A lone tyrosine sits on a loop at the edge of an otherwise largely helical site on our target, a hemerythrin-like domain-containing protein from Legionella. The binder is a nanobody, numbered sequentially along its chain rather than by an antibody scheme.

Target sequence: MSIYTFIKKDHRNVEELLAKIEKLEYDQIELRNDLFNKLQAKILVHSKAEEKIFYSPLQRFSLTEEEIKHAKEEHAKVEHMLERLSDSSLNGAGWFHLFTTMAATIRHHIREEESQIFEDAEVELSSEKAQEMEIAMKNEERKIEHNIHPHMR

Starting binder: QVQLQESGGGLVQPGGSLRLSCAASGRDFEIAAMSWFRQAPGKEREFVATANVRYPRAFYADSVQGRFTVSRDNAKNTVYLQMNSLKPEDTAVYYCAILASSPYHPAEWYWGQGTQVTVSS

Co-folded model of the target and the binder:
Amino acid sequence: MSIYTFIKKDHRNVEELLAKIEKLEYDQIELRNDLFNKLQAKILVHSKAEEKIFYSPLQRFSLTEEEIKHAKEEHAKVEHMLERLSDSSLNGAGWFHLFTTMAATIRHHIREEESQIFEDAEVELSSEKAQEMEIAMKNEERKIEHNIHPHMR
Amino acid sequence: QVQLQESGGGLVQPGGSLRLSCAASGRDFEIAAMSWFRQAPGKEREFVATANVRYPRAFYADSVQGRFTVSRDNAKNTVYLQMNSLKPEDTAVYYCAILASSPYHPAEWYWGQGTQVTVSS
């Protein structure tokens, strides 16, 4: 197993949650909030662990430095949109409009990461290093999940 | 990039109908949503309607629900806004907006020039 397979698995889970929310009727607010809370937690855990374990080493190489900088900027954009979507002042249509914007941003980020960034990372990282990163990423996500949801699951 | 061409605005009596259209063109872009916004004099731009390209569902502002219908022609990359039972308060410049991305650019909203709709008696 490698860091690339692990990140792709996380991305499929995020995409599944995005699709579930996009299929909701306008008045299914309770279900929307439940799914959004799961989505927000998954994105934050993934992004924080990814930046620490995967992005930080890659930022040191000239081949990947600019790509990682842009990827971190996309993470920040998504985090800002998550904060706005958590704000109770947004209403139904406005909420879905912002959610659609965030979903498109996430899907673009995922596509770029799994293509160009992974391709360039494989130039700089050995398969052994990618295996080590997978283990570290998994452990970091568990640590972050515990801090977000202590004593719940 | 993405270019937008709007049409269909004009002067209409209260209770009348208009159909706006907006055609998107360009290279290497993927559309996530096509939306309509409007701006009345002295007011901020407000959301009217959106058509999501992934699902057949449309979303409307409360003020137009039941009177306006958004639709798409996928073959032409064109979105339409059918406006029925028009009221003086619908008077505004109507803007088409497209949420699009490409391999080289993250998702962004692209805006048309606007088309004037005037409802007067």

All structures and binding effects here are computed predictions, not experimental findings.

That tyrosine is Tyr26, and binder Phe59 lies against it and target Phe96. Along the target's main helix, His97 and Thr101 meet binder Trp109, Thr100 and Ala104 meet binder Leu99, and His108, Arg107 and Arg111 form a basic patch beyond. Each step is made on the best design so far, the reference.

## Step 1: Positions 30, 57, 106 and 109

The predicted affinity conferred by E30I/R57Y/P106S/W109N trails that of the reference. The variant cannot be placed reliably on the target. It gives up salt bridges from binder Glu30 to target Arg111 and binder Arg57 to target Glu25, along with the Trp109 ring, so no single loss can be blamed.

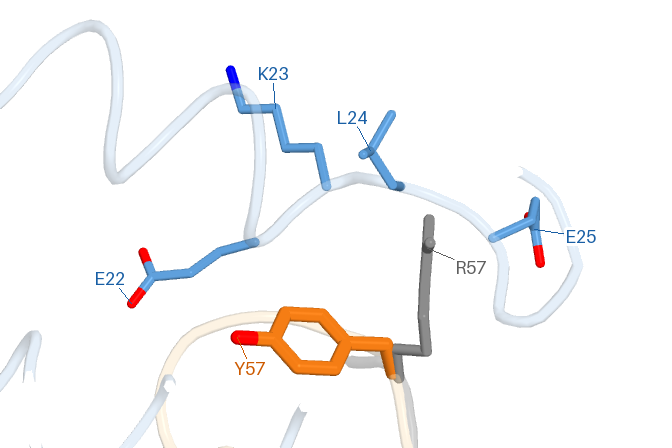
R57Y laid onto the earlier pose near target Glu22, Lys23, Leu24 and Glu25, with the old side chain gray, the new one orange and target residues blue. Here and below, any dashes link polar atoms that lie close in one sampled model; the discussion ignores those that don't recur across predictions.

## Step 2: Positions 54, 55, 99 and 105

Binding is evaluated for R54E/Y55W/L99F/H105F, which neither helps nor hurts in the model. Binder Glu54 removes a positive charge beside target Arg107 and Arg111. Trp55 trades target Lys23 for Phe96 and Phe99, the binder's new Phe99 shifts from target Thr100 toward Thr105, and Phe105 finds no steady partner. Gains and losses may cancel, and the reference stays.

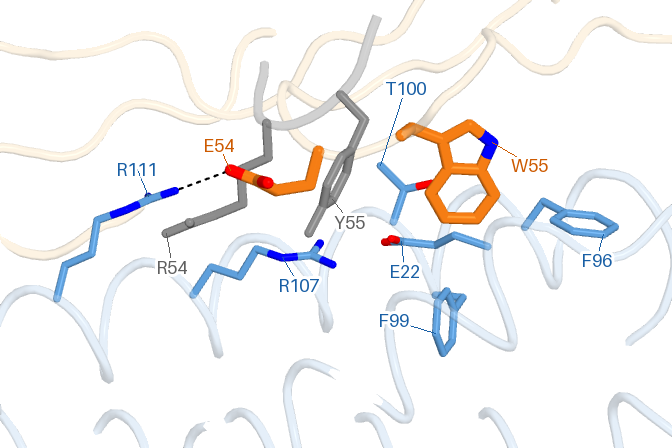
Y55W and R54E, with the old binder laid onto the new pose, near target Glu22, Phe96, Phe99, Arg107 and Arg111.

## Step 3: Position 105

The H105Y variant is predicted to bind about equally well. Either ring in this CDR3 position only grazes target His108, so the choice probably matters little.

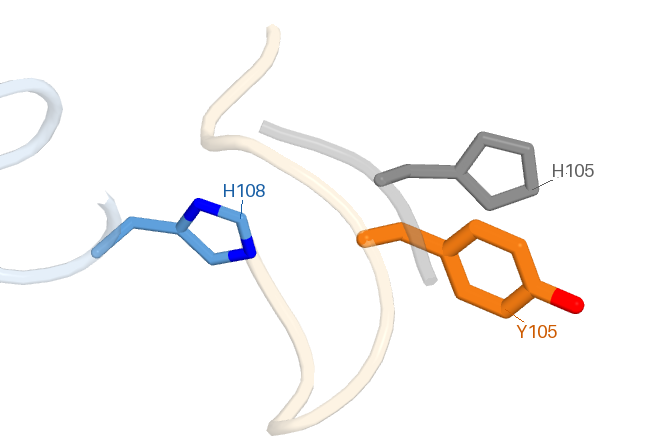
H105Y beside target His108.

## Step 4: Position 102

Introduced into the binder, S102Q leaves the computed affinity unchanged. The backbone hydrogen bond from binder Ser102 to target His108 disappears, and the glutamine merely brushes His108 and Glu112. That bond seems dispensable.

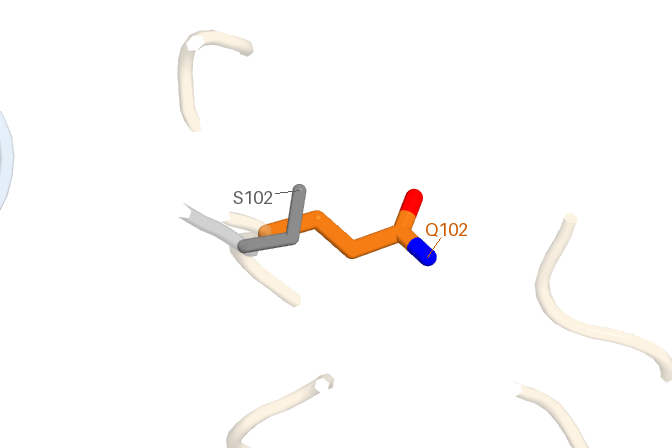
S102Q, with no target residue close enough to be drawn.

## Step 5: Positions 105 and 106

The predicted affinity with H105G/P106I falls below that of the reference. Both original residues make only glancing contact, yet the variant has no reliable binding geometry. Adding a glycine while removing a proline may loosen CDR3.

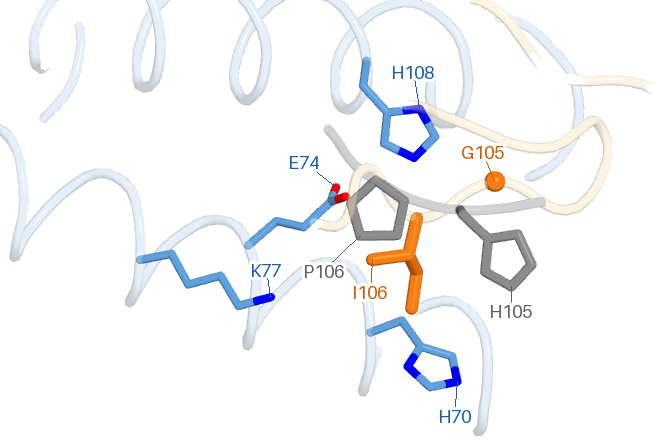
P106I and H105G near target His70, Glu74, Lys77 and His108.

## Step 6: Position 104

Y104R helps binding in the model and becomes part of the reference. Neither tyrosine nor arginine at this CDR3 position holds a steady contact with the target, so the contacts do not explain the gain.

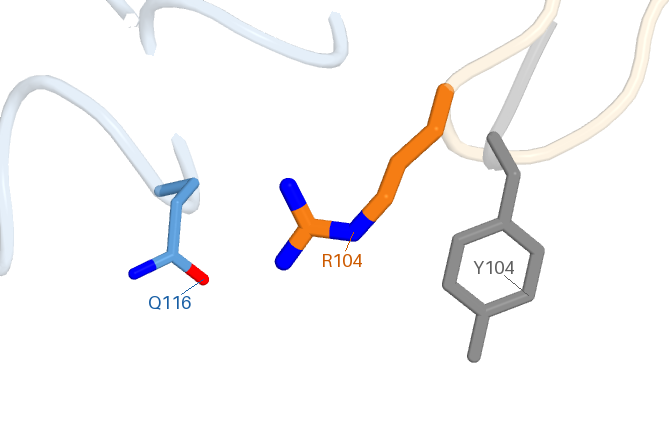
Y104R with target Gln116.

## Step 7: Position 107

The A107L variant is expected to bind about as well as the reference. The leucine reaches beyond target Ala104 to Thr105 and His108, but binder Leu99 and Ser101 lose their packing against the same helix. The extra bulk seems to redistribute contact, and it is not kept.

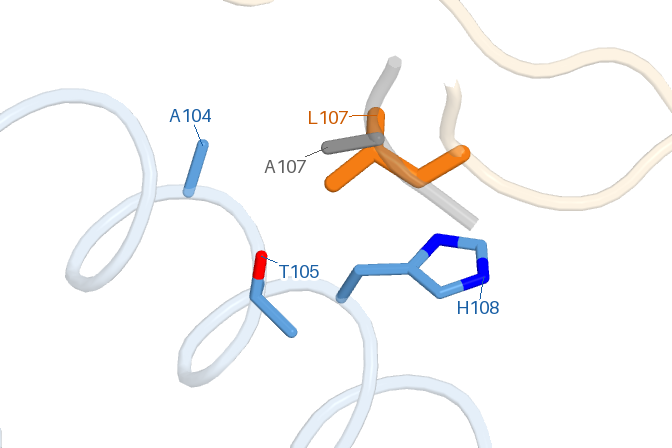
A107L against target Ala104, Thr105 and His108.

## Step 8: Positions 32, 55, 99 and 101

Introduced together, A32L/Y55T/L99Y/S101V improve the predicted affinity, and all four carry forward. Binder Tyr99 lies on target Thr101 and Ala104 as the leucine did, and adds hydrogen bonds to Lys77 and Thr105. Binder Leu32 and Val101 bring nonpolar surface against target His108, while Thr55 gives up most of the old tyrosine's contact around target Glu22. Binder Ser35 also gains a hydrogen bond to target His97. Better coverage of the main helix is a plausible cause, though the credit cannot be divided.

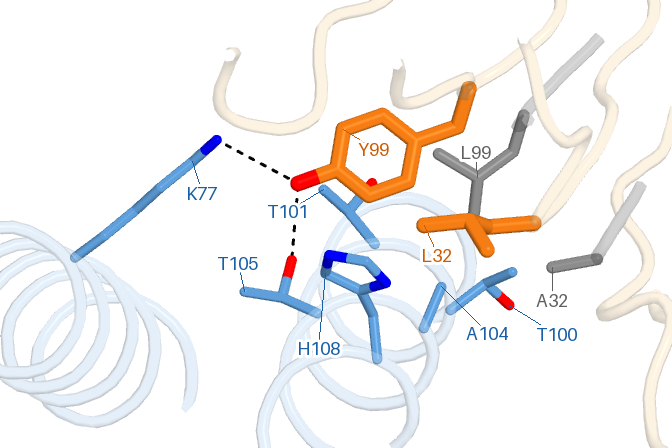
L99Y and A32L among target Lys77, Thr100, Thr101, Ala104, Thr105 and His108.

## Step 9: Position 52

The computed affinity conferred by N52H is lower than that of the reference. The CDR2 asparagine sits lightly among several target residues, whereas histidine hydrogen-bonds to Glu22 and presses against Thr100. Meanwhile binder Tyr99 loses its bond to target Lys77, and binder Phe59 leaves Glu22. The larger ring may buy its contacts by shifting the binder.

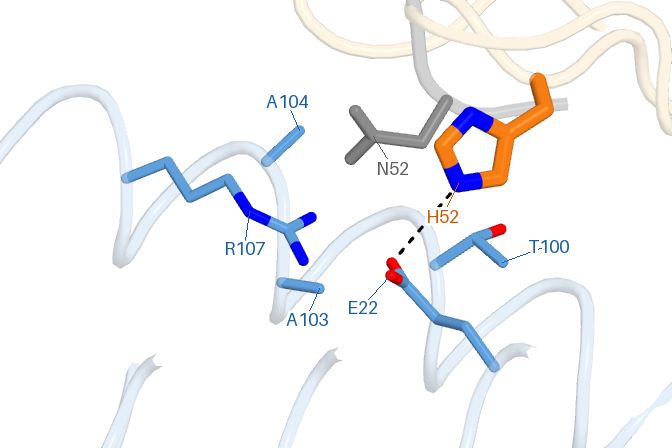
N52H among target Glu22, Thr100, Ala103, Ala104 and Arg107.

## Step 10: Position 33

Binding is evaluated for A33F, which is predicted to hurt it badly. Where the CDR1 alanine just reaches target Thr100 and Ala104, phenylalanine lies across both, plus His97 and Thr101. But binder Leu32 comes off target His108, and binder Arg57 loses a bond to the target Lys23 backbone. I read the ring as a wedge in a space suited to a methyl group.

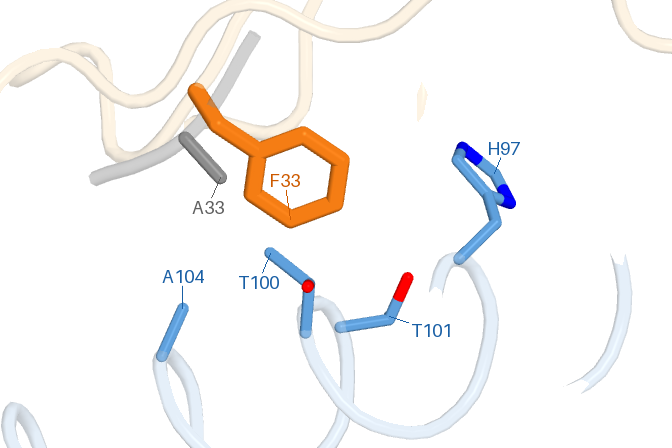
A33F against target His97, Thr100, Thr101 and Ala104.

## Step 11: Positions 57 and 58

The R57V/A58N variant binds about equally in the model and is not adopted. Binder Arg57 by now hydrogen-bonds to the backbone of target Glu22, Lys23 and Leu24. Valine cannot, and Asn58 adds no steady contact. Binder Tyr99 also loses its contacts with target Lys77 and Ala104. New contacts elsewhere, including a bond from binder Asn52 to target Thr100, may compensate.

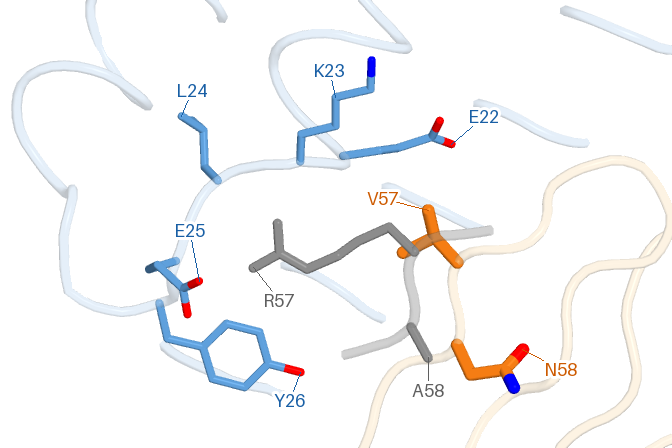
R57V and A58N beside target residues Glu22 through Tyr26.

## Step 12: Positions 57 and 109

With R57N/W109L, the predicted affinity is severely compromised. No dependable complex emerges. In the reference, binder Trp109 covers target His97 and Thr101 and hydrogen-bonds to the threonine, whereas leucine is smaller and has no side-chain donor. Since Arg57 was replaceable in step 11, I suspect the tryptophan, although it is not isolated here.

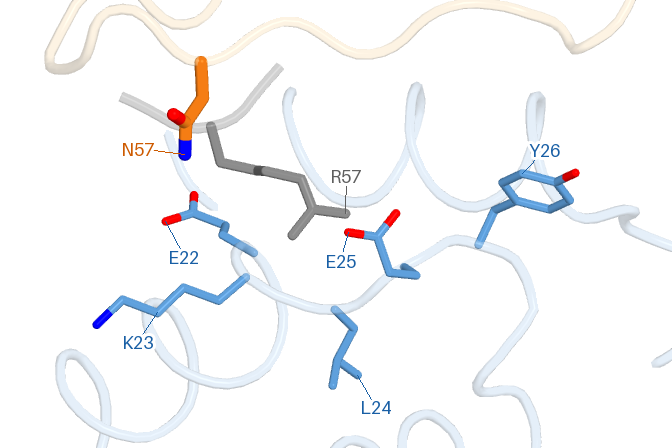
R57N beside target residues Glu22 through Tyr26.

## Step 13: Position 54

The predicted affinity conferred by R54E exceeds that of the reference, and the substitution is kept. Binder Arg54 faces the like charge of target Arg111. Glutamate turns that into a salt bridge while still resting against target Arg107, which probably explains the gain. In step 2, its companions or the earlier background may have hidden the benefit.

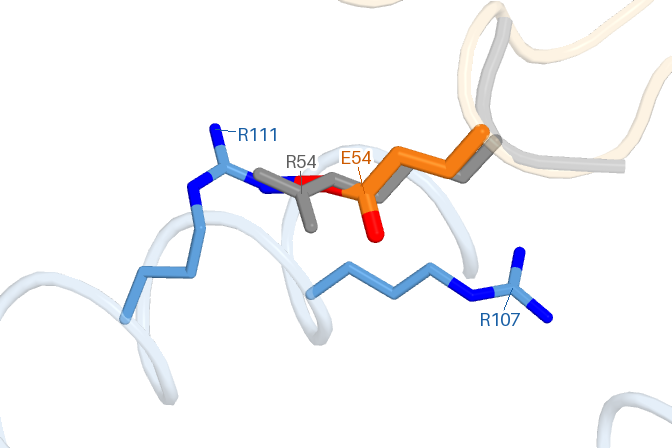
R54E facing target Arg107 and Arg111.

## Step 14: Positions 52, 54, 107 and 109

N52D/E54Y/A107L/W109T greatly hurts modelled binding. The variant has no well-defined position on the target. It removes both the binder's Glu54 salt bridge and its Trp109 ring, likelier causes than A107L, which was neutral earlier.

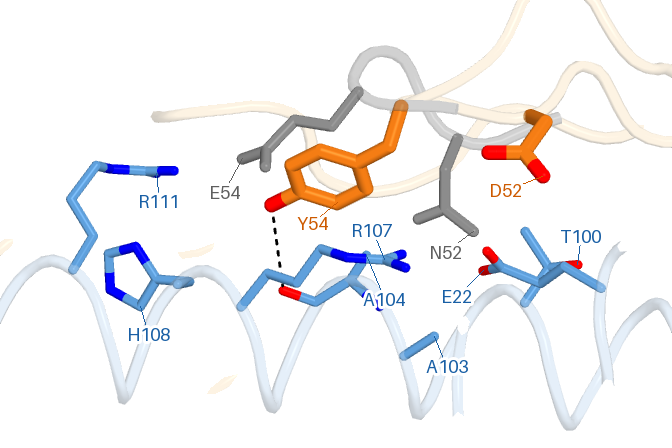
E54Y and N52D near target Glu22, Thr100, Ala104, Arg107 and Arg111.

## Step 15: Positions 30 and 55

The E30R/T55V variant is predicted to bind better and becomes the reference. Binder Val55 leans on target Glu22 just as threonine did, while Arg30 replaces a salt bridge to target Arg111 with a like-charge approach. The contacts do not account for this improvement, and neither substitution is tested alone.

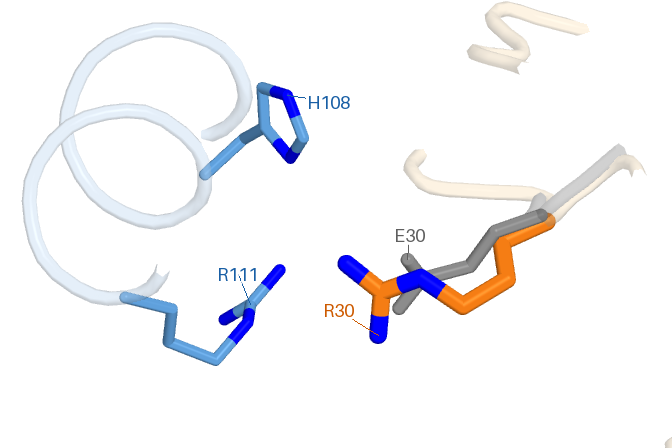
E30R near target His108 and Arg111.

## Step 16: Position 52

Introduced alone, N52D conserves the computed affinity. The aspartate forms a salt bridge with target Arg107 but also sits near the negative charge of target Glu22. The effects plausibly offset each other, and the binder keeps Asn52.

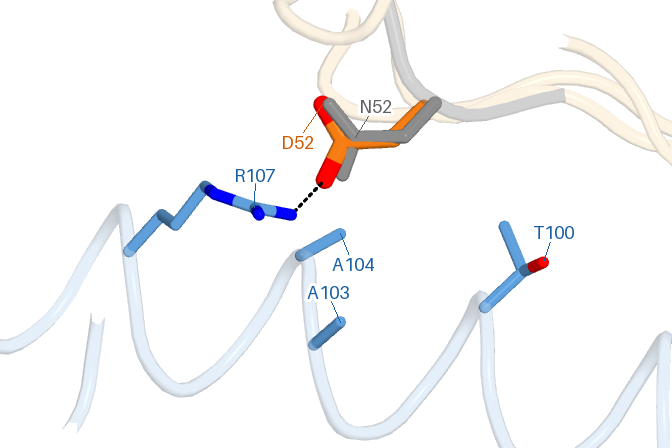
N52D near target Thr100, Ala103, Ala104 and Arg107.

## Step 17: Position 99

The predicted affinity with Y99H falls far short of the reference. Histidine keeps the contact with target Thr101 but loses Ala104 and the hydrogen bonds to Lys77 and Thr105. Binder Ser35 and Thr50 also lose contacts along that helix. Leucine and phenylalanine served here in earlier designs, so histidine may have the worst of both: it is more polar than they are, yet lacks tyrosine's reach.

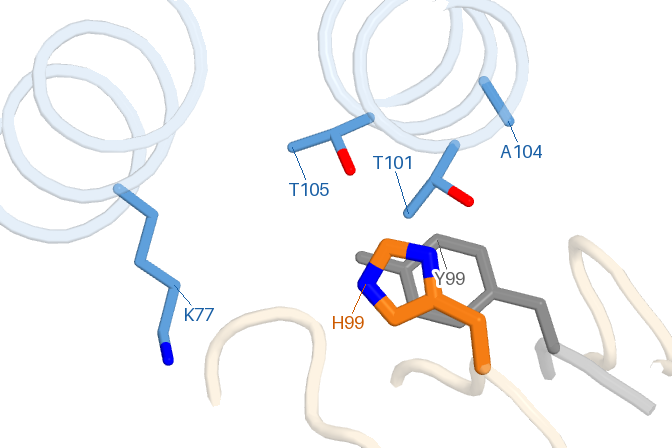
Y99H among target Lys77, Thr101, Ala104 and Thr105.

## Step 18: Position 59

Binding is evaluated for F59N, which the model finds very damaging. Binder Phe59 nestles against target Tyr26 and Phe96, and with asparagine the complex can no longer be modelled with confidence. A small polar amide is probably a poor partner for two aromatic rings.

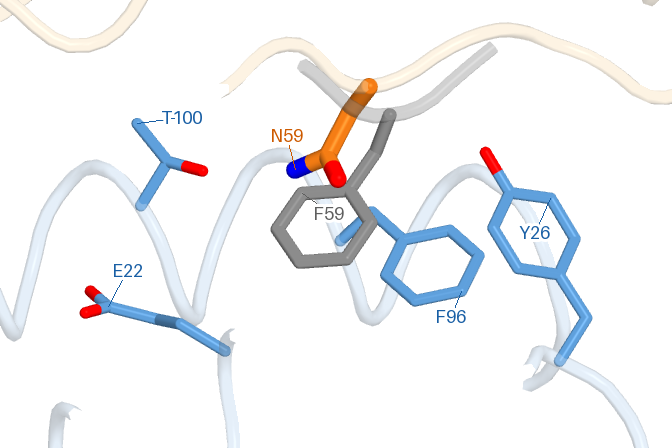
F59N laid onto the earlier pose near target Glu22, Tyr26, Phe96 and Thr100.

## What the target wants

The best design is that of step 15, which differs from the start by E30R/A32L/R54E/Y55V/L99Y/S101V/Y104R. It is predicted to bind far better, with a confidently modelled interface.

Final binder: QVQLQESGGGLVQPGGSLRLSCAASGRDFRILAMSWFRQAPGKEREFVATANVEVPRAFYADSVQGRFTVSRDNAKNTVYLQMNSLKPEDTAVYYCAIYAVSPRHPAEWYWGQGTQVTVSS

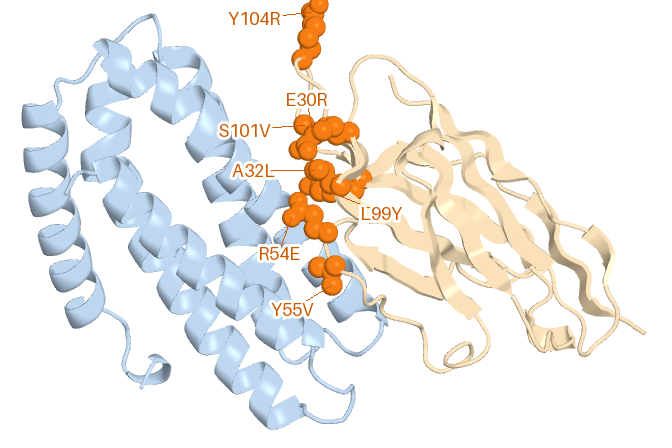
The final complex, with the target pale blue, the binder pale orange and side chains that differ from the start as orange spheres.

The predictions favor a binder that lays aromatic side chains along the main helix and its neighboring loop. Single substitutions support phenylalanine at binder position 59, against target Tyr26 and Phe96, and tyrosine at 99, reaching target Lys77 and Thr105. Trp109, over target His97 and Thr101, also looks important, since every variant lacking it loses its placement, though it is never changed alone. Binder Phe37 and Phe47 complete the cover around His97.

At the basic end, the predictions favor glutamate at binder position 54, paired with target Arg111. Leu32 and Val101 suit target His108, but their support comes only from a group of substitutions. The binder's Arg30, Val55 and Arg104 belong to the best design without a clear structural reason.

The predictions argue against bulk at binder positions 33 and 52, smaller polar side chains at 59 and 99, and probably a loosened CDR3 at 105 and 106. Extra contacts at one position seem to help little when they dislodge those already in place.